Interviewer: What surface of the target does the binder cover?

Designer: A patch of strands, loops and a little helix on a phage tail protein from Sphingobacterium, with a mix of hydrophobic, polar and positively charged side chains. Every structure and binding outcome here comes from prediction, and none from measurement.

Interviewer: The target sequence, possibly one domain of the protein, is: MANFLINNQDTVSAYGLHFLKGTYSQLDAMPELKDNGLSIDWASEDGTERYHGEKRFQSITYNLPCAILATSTADYEQKLRALQNFLITAGEFTLDLMGRYRRFKLSYQNMTGFNRIGNNAQFTLVLINDHPTEYFTIPA

The starting minibinder, 67 residues long, is: PEILIEQLKKQLSGYSGKTSLMKKVASAMGLNYSVSDDPEEAKEDKKVFSTMMRENIKEFIKAAEAQ

In silico complex, binder last:
Amino acid sequence: MANFLINNQDTVSAYGLHFLKGTYSQLDAMPELKDNGLSIDWASEDGTERYHGEKRFQSITYNLPCAILATSTADYEQKLRALQNFLITAGEFTLDLMGRYRRFKLSYQNMTGFNRIGNNAQFTLVLINDHPTEYFTIPA
Amino acid sequence: PEILIEQLKKQLSGYSGKTSLMKKVASAMGLNYSVSDDPEEAKEDKKVFSTMMRENIKEFIKAAEAQ
């Protein structure tokens, strides 16, 4: 059973890609306001008068802890190259959390902390959500 | 030395992510054993960790026996 899909392909089958502890916490993040809204701190009053009408939100950056698992040097290189080629060329893609029926529309920003151990690697995949106030779902 | 190798071979045949030996070996190989409180995420953490540990232990044993 696939836990994660990228463009409807199982990330493990396509890239050997697994998402680790911290991923769900990152993907649950709320966006930040662009301007923190309009507010007035009246000197003669306690508290703040705050406008709640038109709020605009920043894009969300996700730092997703990942691993690539492979069974041989050739398998590792094929999986890594497939993932690199996809990320460089894809533009915006979907990431589906099958256990949560959630869909994210994301784009690649960076891969950090890359560490290869044998035929396996760990790294952080940095992805951008430019749809911070939209909630996409997938069918059950 | 030879006792350590035999213990690692036994661990390969019956891996358990809960043993203190596996944590010690993970630390020595620079692997972080960190498992989420979320059950779905924990399943992936354990799968990845056990796979990486098995492969690293195999490479360690192979290198030790080649000397």

Replacements go into the best binder so far, the template. True or false: the design with S27→A and D45→N is predicted to bind less tightly than the start.

Designer: True. Position 27 is in the binder's second helix and 45 in its third. Neither design can be placed reliably on the target, so contacts cannot explain the difference. The start remains the template.

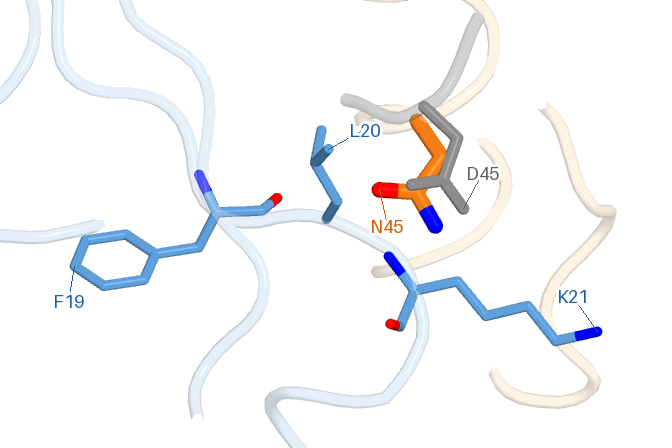
D45→N near target F19, L20 and K21, with the old side chain gray, the new one orange and target residues blue. These views use one predicted model apiece and draw its polar contacts as dashes; the text follows the consensus of the predictions, so the two can differ.

Interviewer: What is the expected effect of S16→T with V35→E?

Designer: They are expected to diminish binding, and are dropped. Both lie in binder loops, and the binding mode is uncertain before and after.

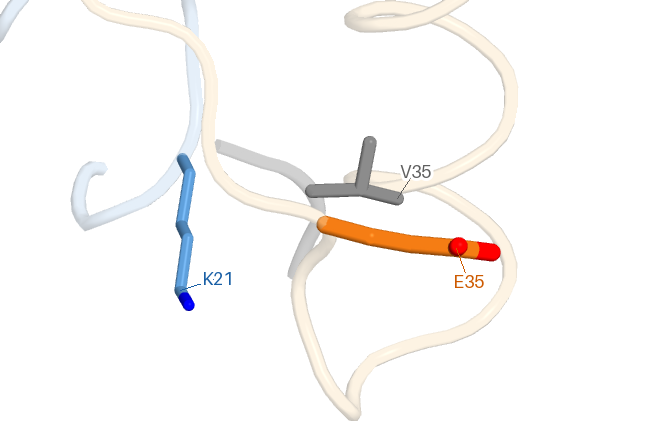
V35→E beside target K21.

Interviewer: Does the design with S34→Q, S36→D and D45→H bind less or more avidly?

Designer: Less avidly, by prediction. Two loop serines change along with the aspartate in helix 3, but there is still no dependable interface to interpret. The template stays.

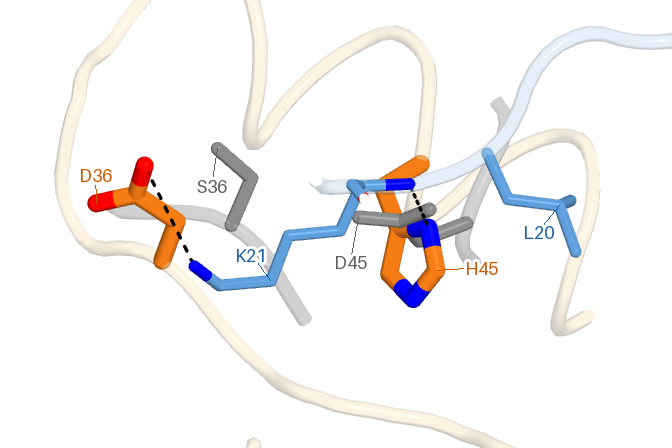
D45→H and S36→D with target L20 and K21.

Interviewer: True or false: E41→I with V48→I weakens predicted binding.

Designer: True. Helix 3 becomes more hydrophobic but finds no convincing place on the target, so the cause is unclear. Neither isoleucine is kept.

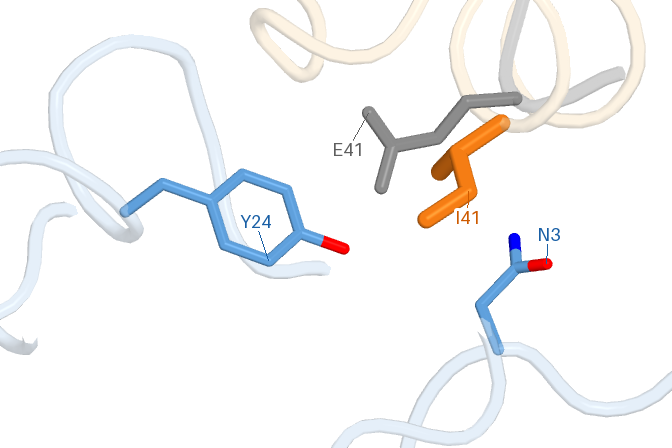
E41→I near target N3 and Y24, with the old binder laid onto the new pose.

Interviewer: What should we expect from S16→T, K47→Y and E55→Q?

Designer: Enhanced binding is expected, and this becomes the template. The binder now has a well-defined position, with helix 3 against the target. Its Y47 rests on target H18 and L69, while its Q55 hydrogen-bonds to target N120 and the backbone of A70. T16, in a loop, makes no lasting contact.

An aromatic ring plausibly suits a histidine and leucine surface better than a flexible, charged lysine. Glutamine can donate hydrogen bonds as well as accept them, which glutamate ordinarily cannot. The three replacements arrive together, though, so none earns the credit alone.

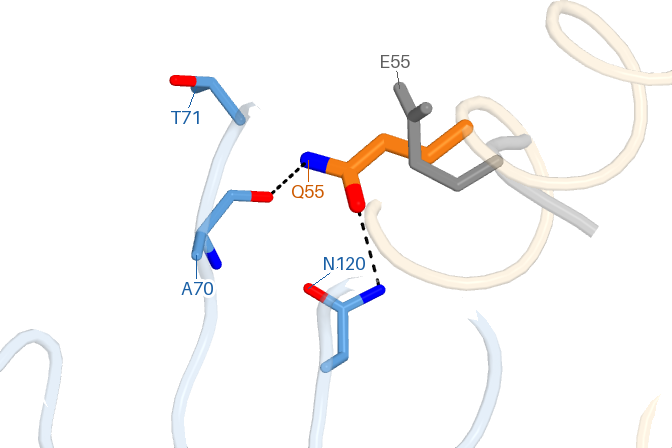
E55→Q with target A70, T71 and N120.

Interviewer: With V35→E alone, is binding less or more avid than the new template's?

Designer: Far less avid, in the prediction, so valine stays. This loop residue only grazes target K21, and with glutamate the binder loses its clear placement. An acid near a lysine looks attractive, but proximity does not guarantee a salt bridge. So faint an original contact does not explain so large a loss.

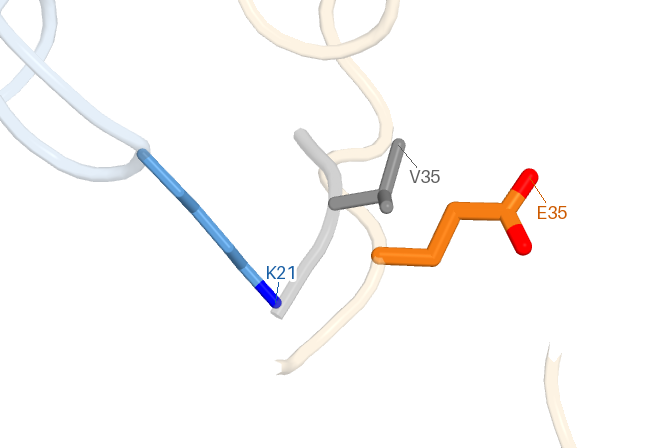
V35→E and target K21.

Interviewer: True or false: V35→I, E44→Q and D45→G together loosen the modelled binding.

Designer: True, and by a lot, so they are discarded. In the template's helix 3, E44 lies against target H18 and hydrogen-bonds to it and to target N3. Binder D45 sits against target L20 and K21 and bonds to the K21 backbone. The new design has no reliable placement. Glycine removes the side chain and tends to destabilize helices, while glutamine alters charge and hydrogen bonding. Either could matter, as could the larger loop residue at 35.

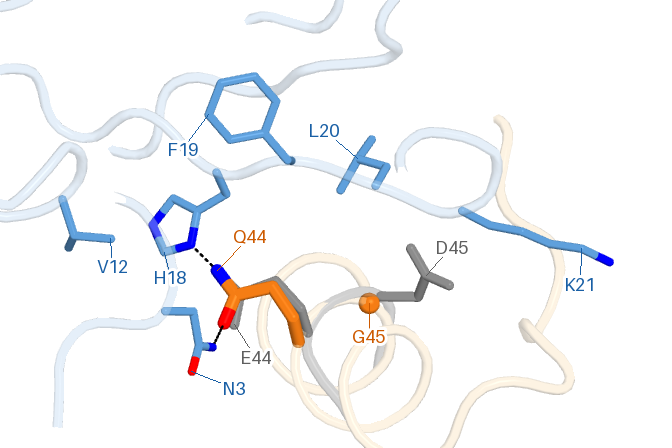
E44→Q and D45→G with target residues including N3, H18, L20 and K21.

Interviewer: What is E41→D expected to do?

Designer: Diminish binding greatly, according to the prediction. Binder E41, in helix 3, nestles against target L20, K21 and Y24 and hydrogen-bonds to the backbone of G22, T23 and Y24. A target helix begins there, and the exposed backbone NH groups at a helix's start suit a carboxylate. Aspartate keeps the charge but is one carbon shorter, and the complex becomes uncertain. I infer that reach matters here. E41 stays.

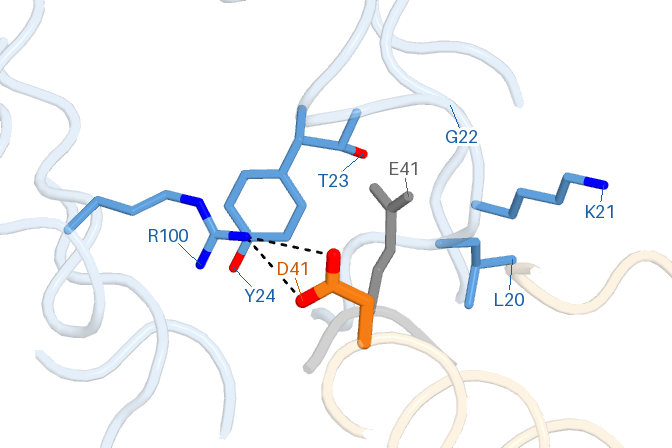
E41→D with target L20, K21, G22, T23, Y24 and R100.

Interviewer: Does E40→L make binding less or more avid?

Designer: Much less avid, as modelled, and it is rejected. Binder E40, also in helix 3, leans on target Y24, hydrogen-bonds to it and forms a salt bridge with target R100. Leucine could lie against a ring but can make neither polar interaction, which may be why the binder no longer settles anywhere definite.

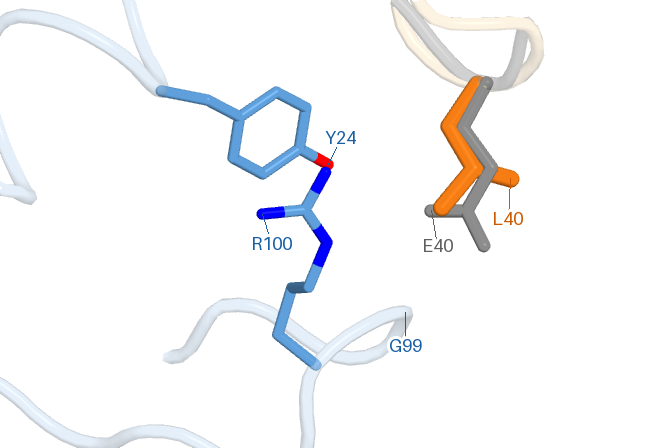
E40→L near target Y24, G99 and R100.

Interviewer: True or false: the design with Y15→F and F60→Q is predicted to bind less tightly.

Designer: False; it is predicted to bind more tightly and becomes the template. Neither loop position 15 nor position 60 in helix 3 touches the target consistently, before or after, and binder E40 even loses its packing against target Y24. The contacts do not explain the gain, though an effect on the binder's own fold is possible.

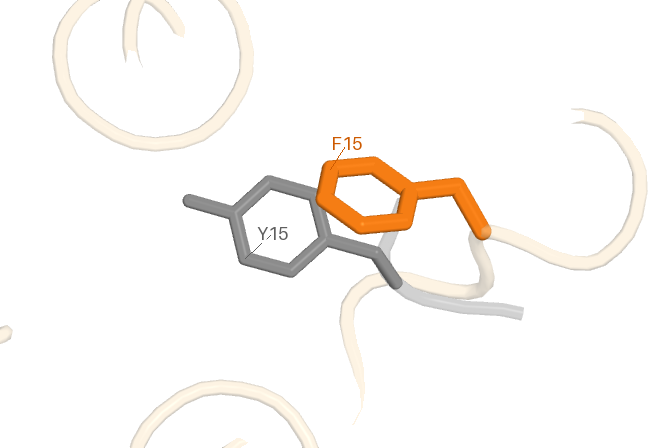
Y15→F, with no target residue close enough to be drawn.

Interviewer: What is the expected effect of V35→I with F49→L?

Designer: Weaker binding is expected, so both are left behind. Isoleucine skims target K21 just as valine does, but binder S34 loses its hydrogen bond to that lysine. In helix 3, F49 brushes target Q122, whereas the smaller leucine has no consistent contact. Either loss could contribute.

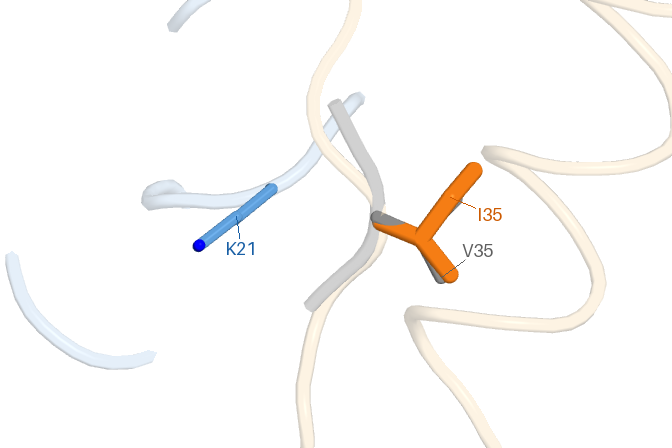
V35→I beside target K21.

Interviewer: Less or more avid with D45→Q, V48→A and E59→R?

Designer: Far less avid, by prediction, and the template stands. All three are in helix 3. Binder V48 covers target H18, L20 and L69, a largely hydrophobic patch that alanine would probably underfill. But the contacts of D45 with target L20 and K21 are also at stake, and the charge reverses at 59, which lightly meets target N119. With no trustworthy structure for the new complex, I cannot divide the blame.

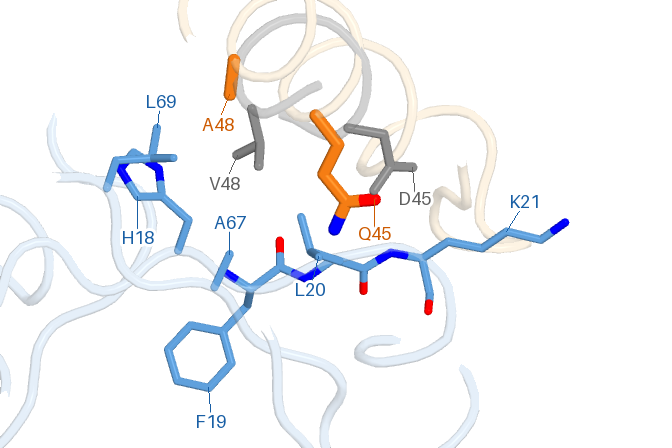
D45→Q and V48→A near target H18, L20, K21 and L69, with the variant laid onto the earlier design's pose.

Interviewer: True or false: D45→Q with Y47→F gives weaker predicted binding.

Designer: True, so neither is adopted. Binder Q45 keeps the backbone hydrogen bond and packing with target K21 but loses L20. Binder F47 still rests on target H18 and L69, and the backbone of binder V35 gains a hydrogen bond to target K21. Glutamine's extra length or the missing tyrosine hydroxyl might be costly, but these mixed changes do not settle it.

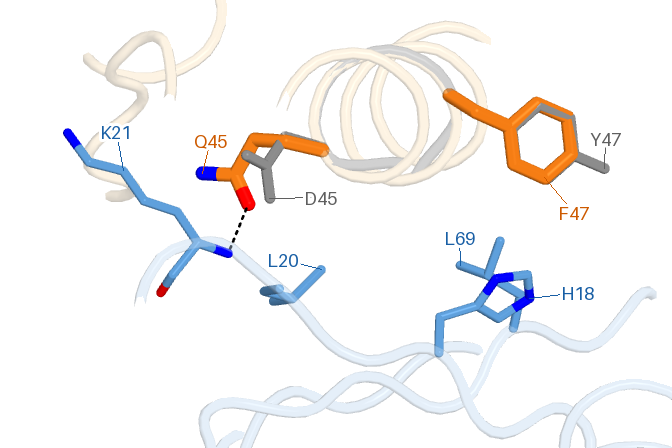
D45→Q and Y47→F with target H18, L20, K21 and L69.

Interviewer: What should S36→L with E41→K do to binding?

Designer: They are expected to diminish it sharply, and are not kept. Binder S36 lies against target K21 from the loop, and E41 holds the target backbone from G22 to Y24. With the replacements, no clear docking remains. Lysine's positive tip cannot accept those hydrogen bonds, which fits a need for glutamate there, although the leucine may add to the damage.

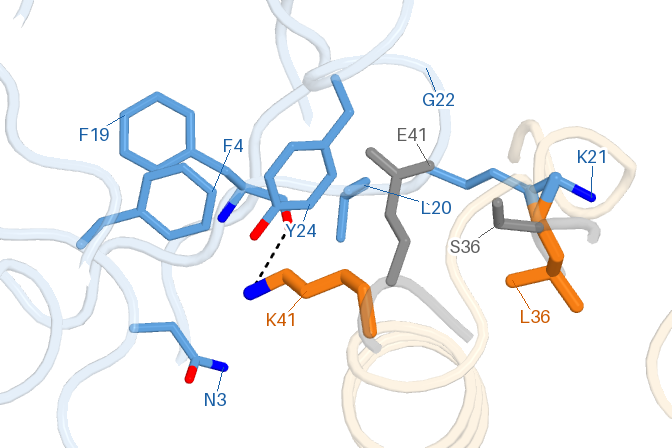
E41→K and S36→L with target residues including L20, K21, G22 and Y24.

Interviewer: Does the binder with L21→E bind less or more avidly?

Designer: More avidly, as computed, and it becomes the template. Binder position 21, in helix 2, has no persistent target contact with either side chain. Elsewhere, binder E40 gains packing against target Y24 and a salt bridge with R100 relative to the previous template. The benefit appears indirect, by a route the contacts do not reveal.

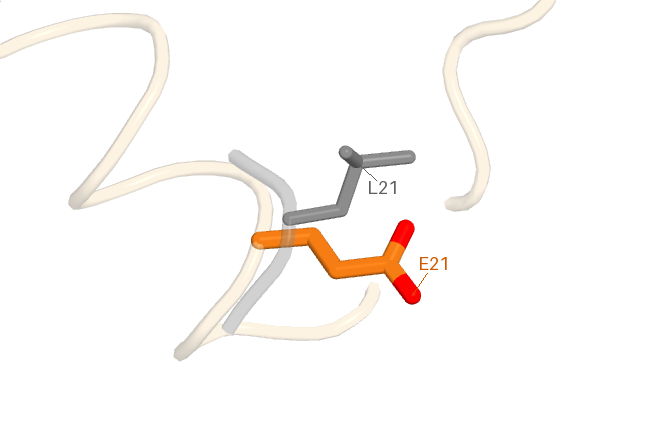
L21→E, with no target residue near enough to be drawn.

Interviewer: True or false: V35→E with D45→N is predicted to bind less tightly than the template.

Designer: False; predicted binding is tighter, and both are carried forward. Where binder V35 only grazes target K21, E35 hydrogen-bonds to it through its own backbone, so this is no evidence for a salt bridge. Binder N45, about the size of aspartate, keeps the packing and backbone bond with target K21 but loses L20.

Both replacements appear in earlier, poorer designs, V35→E even on its own. Perhaps neutralizing 45 makes room for a negative charge at 35, since both sit near the same lysine. The template has also changed in the meantime, so that remains an inference.

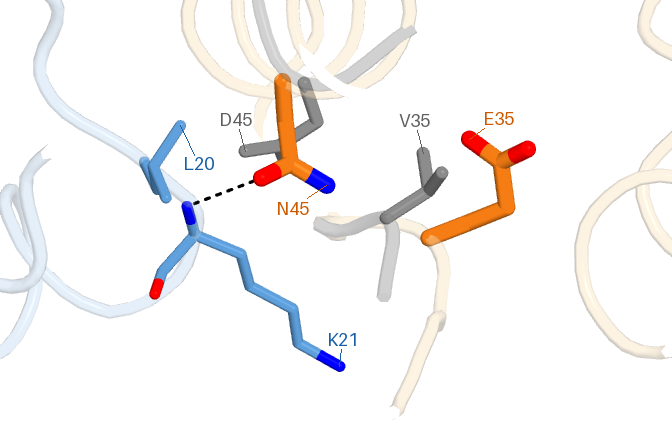
D45→N and V35→E with target L20 and K21.

Interviewer: Which design is best overall?

Designer: That one, carrying Y15→F, S16→T, L21→E, V35→E, D45→N, K47→Y, E55→Q and F60→Q. It is predicted to bind far better than the start, with a confidently modelled interface.

Its sequence is: PEILIEQLKKQLSGFTGKTSEMKKVASAMGLNYSESDDPEEAKENKYVFSTMMRQNIKEQIKAAEAQ

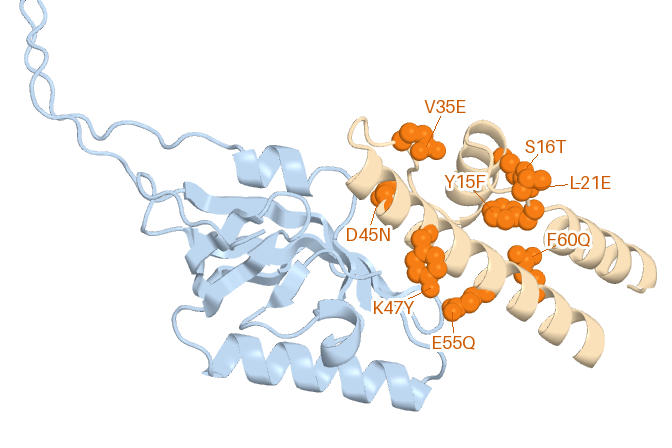
The whole final complex, with the target pale blue, the binder pale orange and side chains that differ from the start as orange spheres.

Interviewer: What does this target want from a binder?

Designer: The predictions favor an interface carried by helix 3, acidic at one end and hydrophobic further along. The clearest preferences are glutamate at 41, reaching the target backbone from G22 to Y24, and glutamate at 40, engaging target Y24 and R100 alongside binder D38.

Other positions are less well isolated. Binder Y47, V48, F49, T51 and M52 supply aromatic and aliphatic surface over target H18, L20, L69 and Q122, while binder L31 covers target I117. Hydrogen-bonding side chains line the edges: E44 for target H18, N45 for the target's K21 backbone, and Q55 for target A70 and N120. The binder loop from 34 to 36 also holds target K21.

The predictions argue against shortening E41 or replacing E40 with leucine and, less directly, against lysine at 41, glycine or glutamine at 45, and smaller residues at 48 and 49. They favor glutamate at 35 only in the design that also has asparagine at 45, so judge those positions together.